# Nanobody replacements against a Collinsella RelE/ParE family toxin

The target is a type II toxin-antitoxin system RelE/ParE family toxin from Collinsella.

Target sequence: MTYRIRVVPALTERLGEITTYIRDDLGLPKSASMLYDDLEAKFAVIEEFPRAYMVDKDASRAIGEEIRGVSIRSFKLLYWIDDAEQTVLAFAILFRGEDPKALSKNTFLL

Starting nanobody, numbered sequentially: EVQLVESGGGLVQAGGSLRLSCVASGITISNNTLAWYRQPPGNERDWVATILFRFTSYADSVKGRFTVSRDNAKNTLYLQMNSLEPEDTATYYCWDTNYGIWGQGTLVTVSS

This is the structural model for those sequences.
Amino acid sequence: MTYRIRVVPALTERLGEITTYIRDDLGLPKSASMLYDDLEAKFAVIEEFPRAYMVDKDASRAIGEEIRGVSIRSFKLLYWIDDAEQTVLAFAILFRGEDPKALSKNTFLL
Amino acid sequence: EVQLVESGGGLVQAGGSLRLSCVASGITISNNTLAWYRQPPGNERDWVATILFRFTSYADSVKGRFTVSRDNAKNTLYLQMNSLEPEDTATYYCWDTNYGIWGQGTLVTVSS
Repeated sequence: MTYRIRVVPALTERLGEITTYIRDDLGLPKSASMLYDDLEAKFAVIEEFPRAYMVDKDASRAIGEEIRGVSIRSFKLLYWIDDAEQTVLAFAILFRGEDPKALSKNTFLL
Repeated sequence: EVQLVESGGGLVQAGGSLRLSCVASGITISNNTLAWYRQPPGNERDWVATILFRFTSYADSVKGRFTVSRDNAKNTLYLQMNSLEPEDTATYYCWDTNYGIWGQGTLVTVSS
């Protein structure tokens, strides 16, 4: 494995919101669990091949950095690659169709 | 029914170490996203560390000094705090983001 994955607090807070919604509001605890299984599988690919998933043009434009995205069920995980530190920063998870224009570089720093 | 209970806080001299524990009951914490937060006296709650699967992340202020880990067999989250400084003085809380629950906190006081 060549890249370290770091997860920003805003991402984990959003995952908590999503998980609570799926489990409690929709009554689908297995679907919430499967989201986490799928997320883990995507991280395993990204660790080894950080550029395996396509550049997200909208997120990249909004943030001003090259941002990549990968679909995970109804959501899209966004991440940034720091080659100097051999680190991937996973910083956002959006519902499919959600507008990334609210994202900013401050998303990385939180 | 669902509960997180922190322990291990106390008074320690600068340069010292403490290990905090967060024991979960009513839920299984394996593979959950778990975090430590701290609230310094008179201030807002600040993020300290997160564990998601095998991946850990730290606030810059604690990086290299603190280590988060979990023991699934004991259903317990840990925070090992080394090289403690007076500015680490705070009430420390564990947080399970999957269930949206907080512990009641454990006070850490670092004296100079």

All structures and binding effects here are computed, and none are measured.

## Phe55 to Gln

Here's my read on Phe55 to Gln in CDR2: probably a loss in predicted affinity. Phe55 packs against the target's Ile5, Phe43 and Glu47. Gln keeps Ile5 and hydrogen-bonds to Glu47 but loses Phe43, apparently a poor trade at this greasy patch. The starting nanobody remains the template for further replacements.

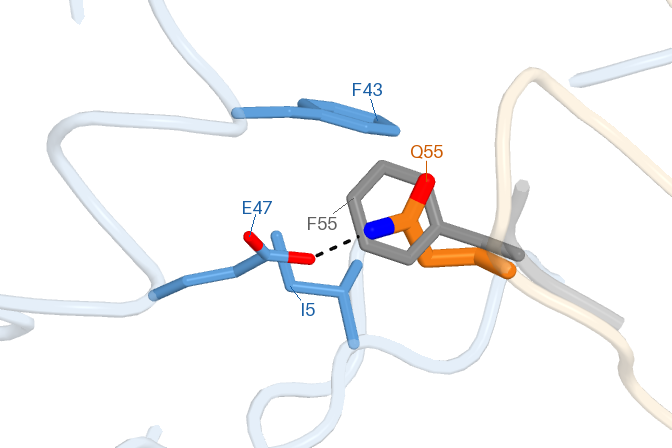
Phe55 to Gln beside target Ile5, Phe43 and Glu47, with the old side chain gray, the new one orange and target residues blue. The close-ups each come from a single predicted structure, whose polar contacts are dashed; a bond that most other predictions lack is treated as absent in the text.

## Arg54 to Thr, Asn98 to Tyr

Predicted binding for this design seems level with the template. Thr54 gives up CDR2's salt bridge to target Glu47. In CDR3, Tyr98 loses a hydrogen bond to target Tyr36 but adds packing on Thr19 and Ala32. The effects may cancel, or both may be small. Neither replacement is kept.

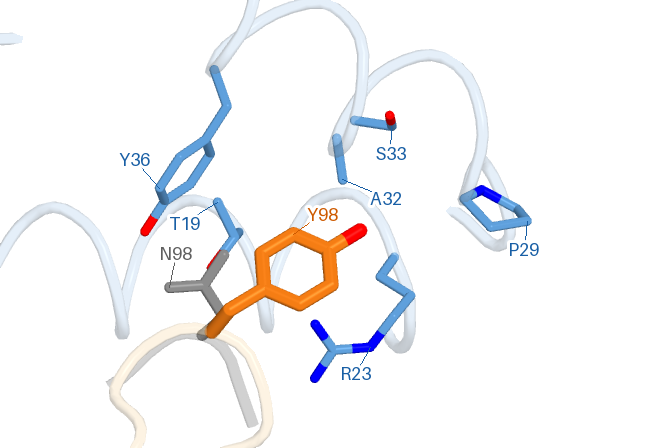
Asn98 to Tyr near target Thr19, Arg23, Ala32 and Tyr36.

## Thr50 to Ala, Ser57 to Tyr

When these CDR2 replacements enter the template, modelled binding is greatly weakened. Thr50 only grazes target Thr12, while Ser57 hydrogen-bonds to the backbone of target Val7. Tyr may be too bulky there, but the design has no reliable pose to check. Both are dropped.

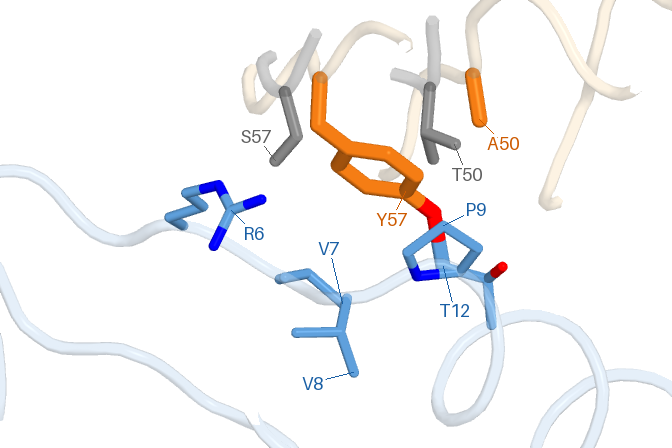
Ser57 to Tyr and Thr50 to Ala near target Val7, Pro9 and Thr12.

## Thr33 to Asn, Ser57 to Thr

This pair leaves the binder's predicted hold tighter. In CDR1, Asn33 trades a hydrogen bond to target Tyr36 for one to the Thr12 backbone, and packs on both residues. Thr57 preserves serine's contacts with target Val7. Binder Thr50 and Leu52 also settle against Thr12, so the fit around that helix may explain the gain. This becomes the template.

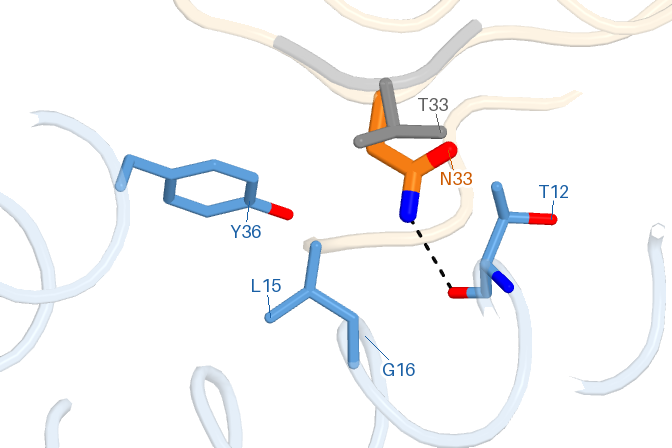
Thr33 to Asn among target Thr12, Leu15, Gly16 and Tyr36.

## Asn31 to Arg, Thr50 to Val, Phe55 to Ile

Put simply, this trio is predicted to make the binder stick more tightly. Val50 adds target Pro9 to its Thr12 packing. Ile55 keeps target Ile5 and Phe43 and swaps Glu47 for Val7, a sensible match for a hydrophobic side chain. In CDR1, Asn31 brushes target Tyr36, while Arg31 has no stable partner in this model. I can't divide the credit, and all three carry forward.

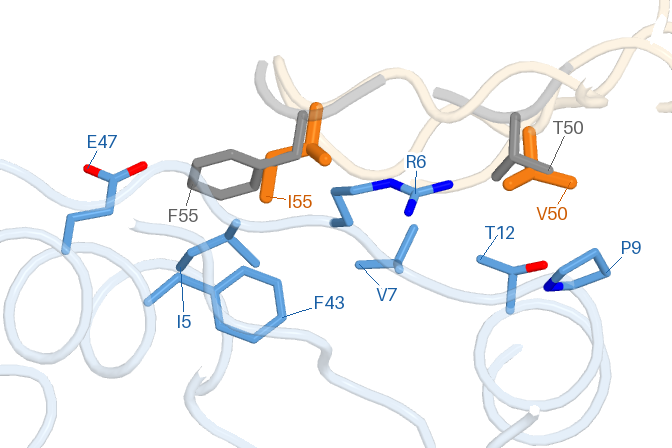
Phe55 to Ile and Thr50 to Val near target Ile5, Val7, Pro9, Thr12 and Phe43.

## Phe53 to Arg, Asn98 to Leu

Per the model, these replacements probably lower affinity. In CDR2, Arg53 forms salt bridges with target Asp37 and Glu40 but abandons phenylalanine's packing on Leu39 and Phe43. Leu98 cannot make asparagine's side-chain hydrogen bonds to target Thr19 and Tyr36. Either loss could outweigh the new charge pairs, and the template stays.

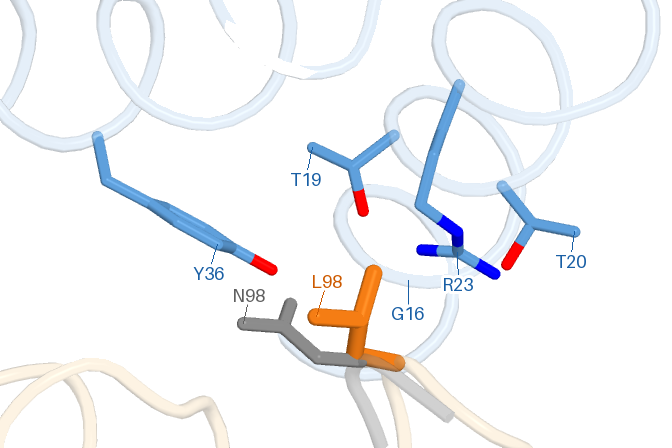
Asn98 to Leu near target Thr19, Thr20, Arg23 and Tyr36.

## Phe53 to Met, Thr97 to Val

My read here is a likely loss in computed affinity. Met53 reaches the same target residues as Phe (Tyr36, Leu39, Glu40 and Phe43), though a flexible chain may fill the space less well than a ring. In CDR3, Val97 packs on target Thr12, which Thr97 only skims. Binder Asn33 also loses its bond to the Thr12 backbone. Neither replacement is kept.

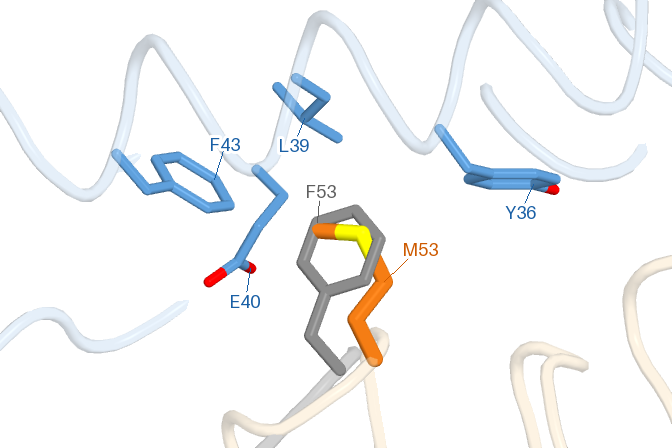
Phe53 to Met against target Tyr36, Leu39, Glu40 and Phe43.

## Thr97 to Glu

Modelled binding for Thr97 to Glu comes out higher than for the template. Threonine makes only glancing contacts, whereas the longer Glu hydrogen-bonds to target Thr12 and packs on Thr12 and Glu13. That seems to outweigh the like charge on nearby Glu13. Glu97 joins the template.

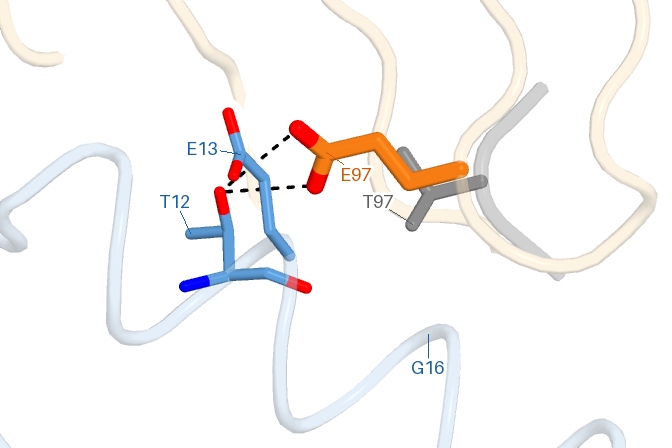
Thr97 to Glu beside target Thr12, Glu13 and Gly16.

## Arg31 to Ser, Phe53 to Val, Thr57 to Gly

With these replacements, predicted binding is sharply weakened. In the current template, Arg31 forms salt bridges with target Asp37 and Glu40, Phe53 covers the patch around target Phe43, and Thr57 bonds to the target's Val7 backbone. Shrinking all three plausibly strips away too much, though no dependable pose emerges. The template stands.

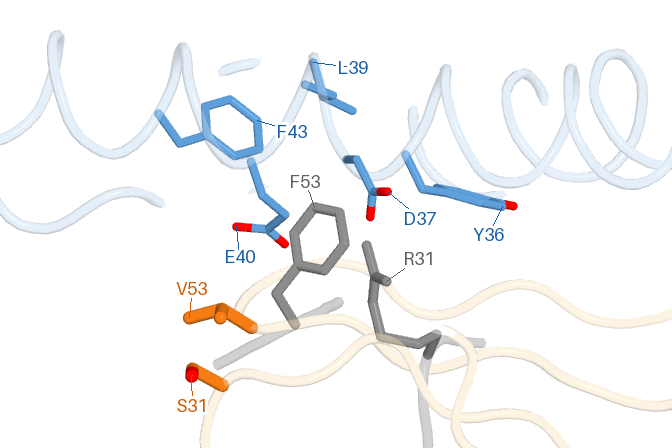
Phe53 to Val and Arg31 to Ser near target Tyr36, Asp37, Glu40 and Phe43.

## Leu52 to Phe, Asn98 to Arg

This design leaves the computed hold much looser. Leu52 in CDR2 rests on target Tyr36, and Asn98 bonds to target Thr19 and Tyr36. Larger side chains might crowd these spots, and Arg98 would sit near the target's positive Arg23, but without a trustworthy pose that is guesswork. Both are discarded.

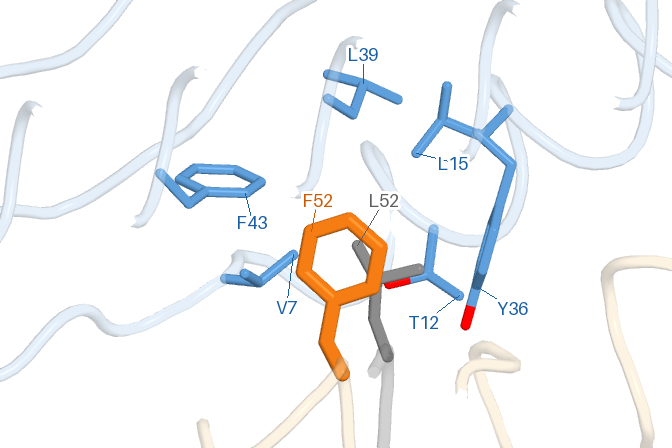
Leu52 to Phe near target Thr12, Leu15, Tyr36 and Phe43.

## Asn33 to Gly

In short, Asn33 to Gly is expected to make the binder stick far less tightly. Asn33 bridges the target's Thr12 backbone and Tyr36 with hydrogen bonds, while Gly scarcely reaches Tyr36. Binder Glu97 also loses its bond to Thr12, suggesting that Asn33 supports its neighbours. Asn33 stays.

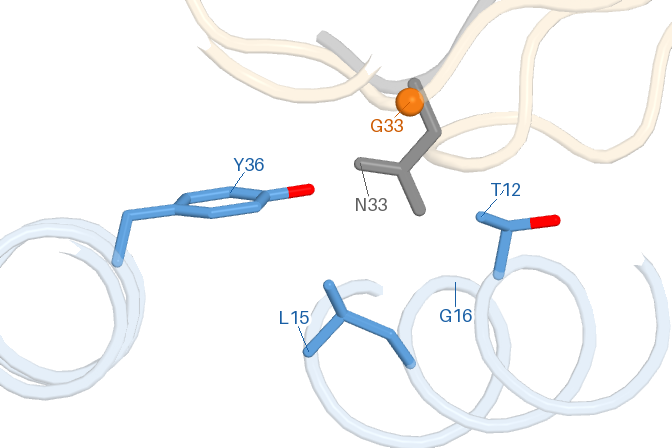
Asn33 to Gly near target Thr12 and Tyr36.

## Asn98 to Gln

According to the model, Asn98 to Gln probably lowers affinity a great deal. Gln keeps the bonds to target Thr20, Arg23 and Tyr36 but loses Thr19, and the binder's framework Tyr37 lets go of target Glu13. The same amide, one carbon farther out, apparently fits poorly. The template is unchanged.

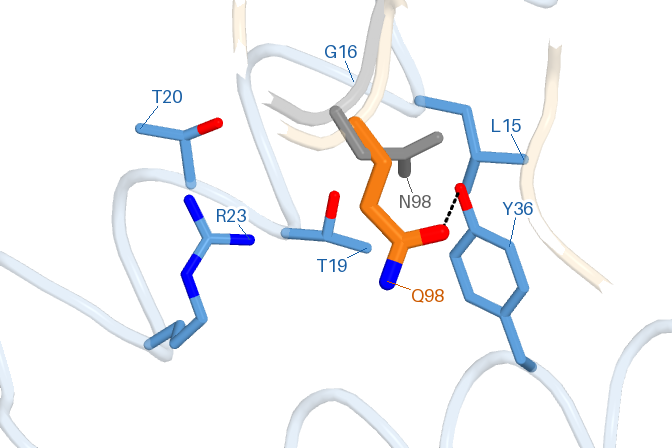
Asn98 to Gln among target Thr19, Thr20, Arg23 and Tyr36.

## Arg31 to Asn

I read Arg31 to Asn as a probable large loss in predicted affinity. Restoring the original residue leaves no convincing pose. Asn is short and neutral, so the likely cause is losing the salt bridges to target Asp37 and Glu40. Arg31 stays.

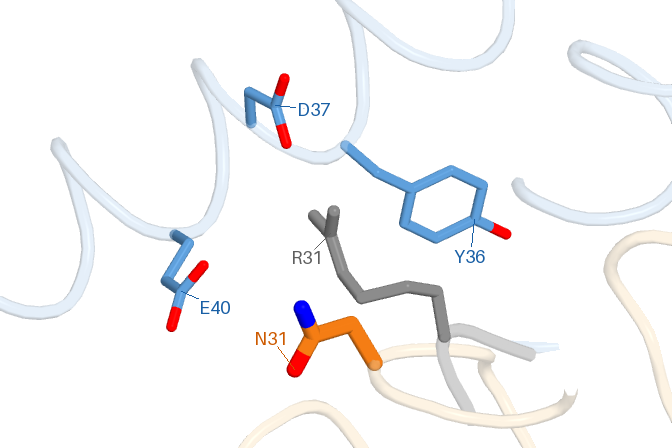
Arg31 to Asn near target Tyr36, Asp37 and Glu40.

## Ile55 to Val

Computed binding for Ile55 to Val looks far lower than for the template. Both side chains pack on target Ile5, Arg6, Val7 and Phe43, so the contacts don't explain the drop. Being one carbon smaller, Val may fill the patch less snugly. Ile55 is retained.

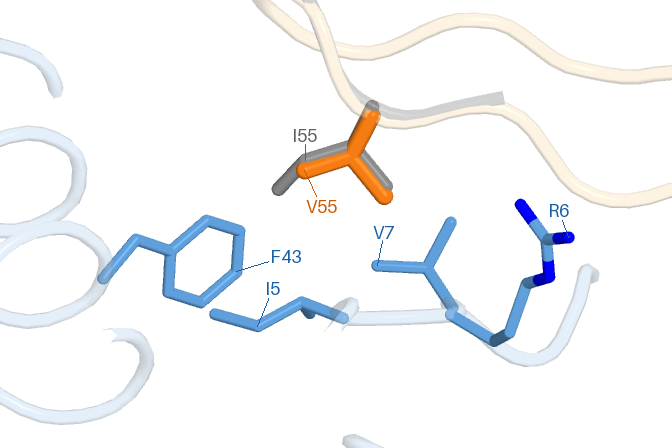
Ile55 to Val against target Ile5, Arg6, Val7 and Phe43.

## Asn98 to Thr

When Asn98 to Thr goes into the template, predicted binding is much weaker. Thr still bonds to target Tyr36 and, through its backbone, Thr20, but loses Thr19 and Arg23. Gln also misses Thr19, which hints that this contact matters. Asn98 stays.

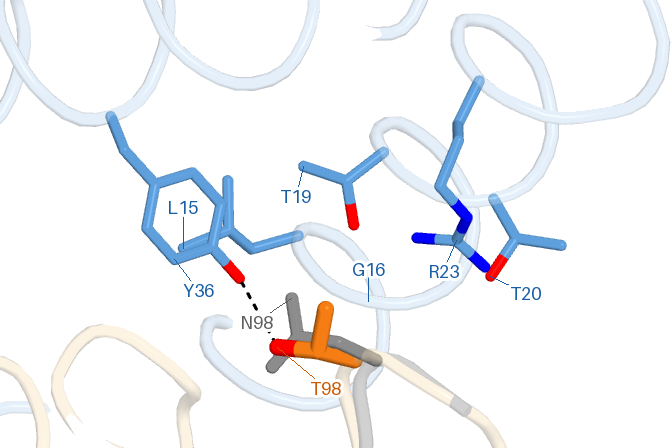
Asn98 to Thr near target Thr19, Thr20, Arg23 and Tyr36.

## Arg31 to Leu, Val50 to Ile, Leu52 to Val

These replacements leave the modelled hold far looser. Leu31 cannot pair with the target's acids, and the other two reshape side chains resting on target Thr12 and Tyr36. No pose is reliable, and losing Arg31 could be enough, so this says little about Ile50 or Val52. None carries forward.

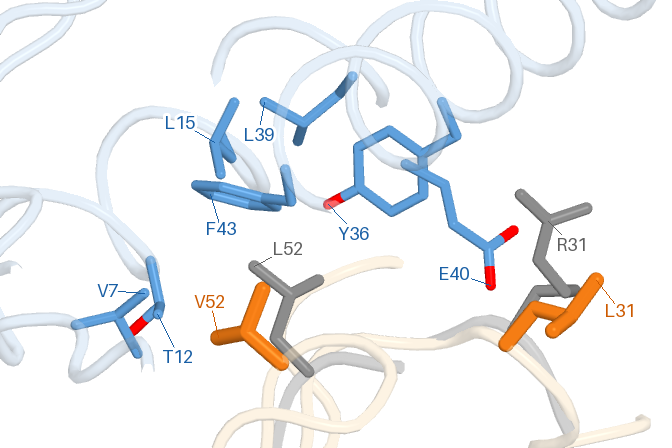
Leu52 to Val and Arg31 to Leu, laid onto the template's pose, near target Thr12, Tyr36 and Glu40.

## Thr57 to Ser, Gly100 to Asn

Simply put, this pair is predicted to make the binder stick more tightly. Ser57, the original residue, keeps the bond to the target's Val7 backbone but sheds threonine's packing on Arg6. Position 100 in CDR3 has no lasting target contact as either Gly or Asn. Binder Trp95 gains packing on target Glu13, but the cause of the improvement is unclear. This becomes the template.

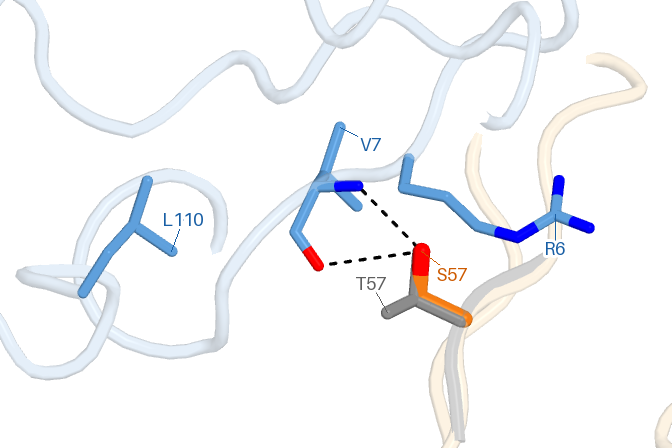
Thr57 to Ser beside target Arg6, Val7 and Leu110.

## Arg31 to Gly, Glu97 to Tyr

The model says these replacements probably cut affinity steeply. Gly31 forfeits the salt bridges to target Asp37 and Glu40. Tyr97 still packs on target Thr12 and Glu13 but loses glutamate's hydrogen bonds to them. Binder Asn33 and Asn98 also lose bonds, to target Tyr36 and Thr19 respectively. Either replacement could contribute, and neither is kept.

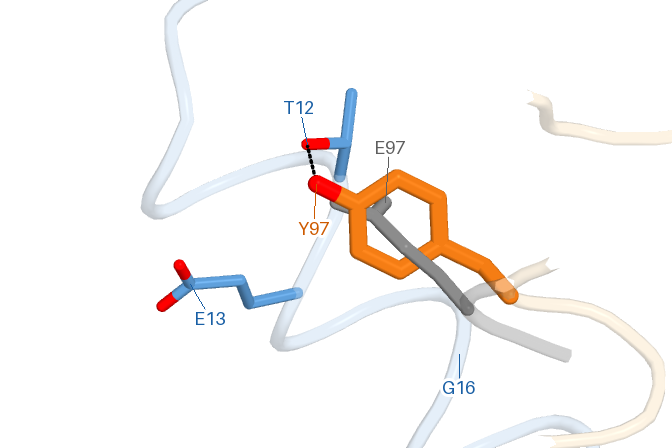
Glu97 to Tyr beside target Thr12, Glu13 and Gly16.

## What this target wants from a binder

The best design carries Arg31, Asn33, Val50, Ile55, Glu97 and Asn100. It has a confidently modelled interface and is predicted to bind far better than the starting nanobody.

Final sequence: EVQLVESGGGLVQAGGSLRLSCVASGITISRNNLAWYRQPPGNERDWVAVILFRITSYADSVKGRFTVSRDNAKNTLYLQMNSLEPEDTATYYCWDENYNIWGQGTLVTVSS

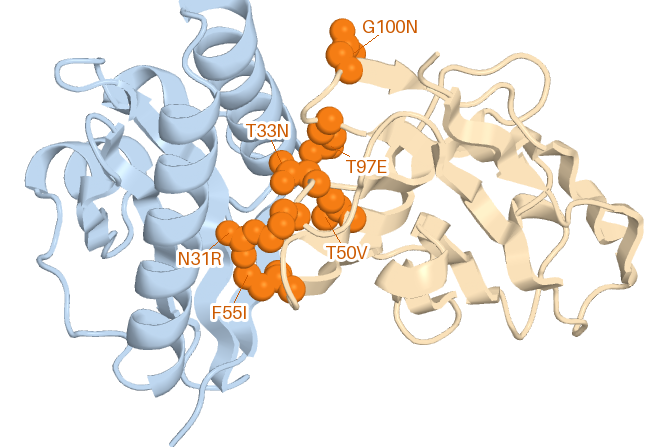
The final complex, with the target pale blue, the binder pale orange and side chains that differ from the start as orange spheres.

The predictions favor hydrophobic packing from CDR2: Phe53 over the target's Tyr36, Leu39 and Phe43, Ile55 on Ile5, Val7 and Phe43, Val50 on Thr12, and Leu52 on Tyr36. Binder position 57 suits a small hydroxyl side chain that bonds to the target's Val7 backbone.

Along the target's helices, they favor precisely placed polar groups: Arg31 for the target's Asp37 and Glu40, Asn33 between Thr12 and Tyr36, Glu97 at Thr12, and Asn98 between Thr19 and Tyr36.

They disfavor removing the charge at binder position 31, emptying 33, or putting Gln or Val at 55. Even conservative replacements deserve caution, since Gln or Thr at 98, like Val at 55, keeps most contacts yet is predicted to bind far worse.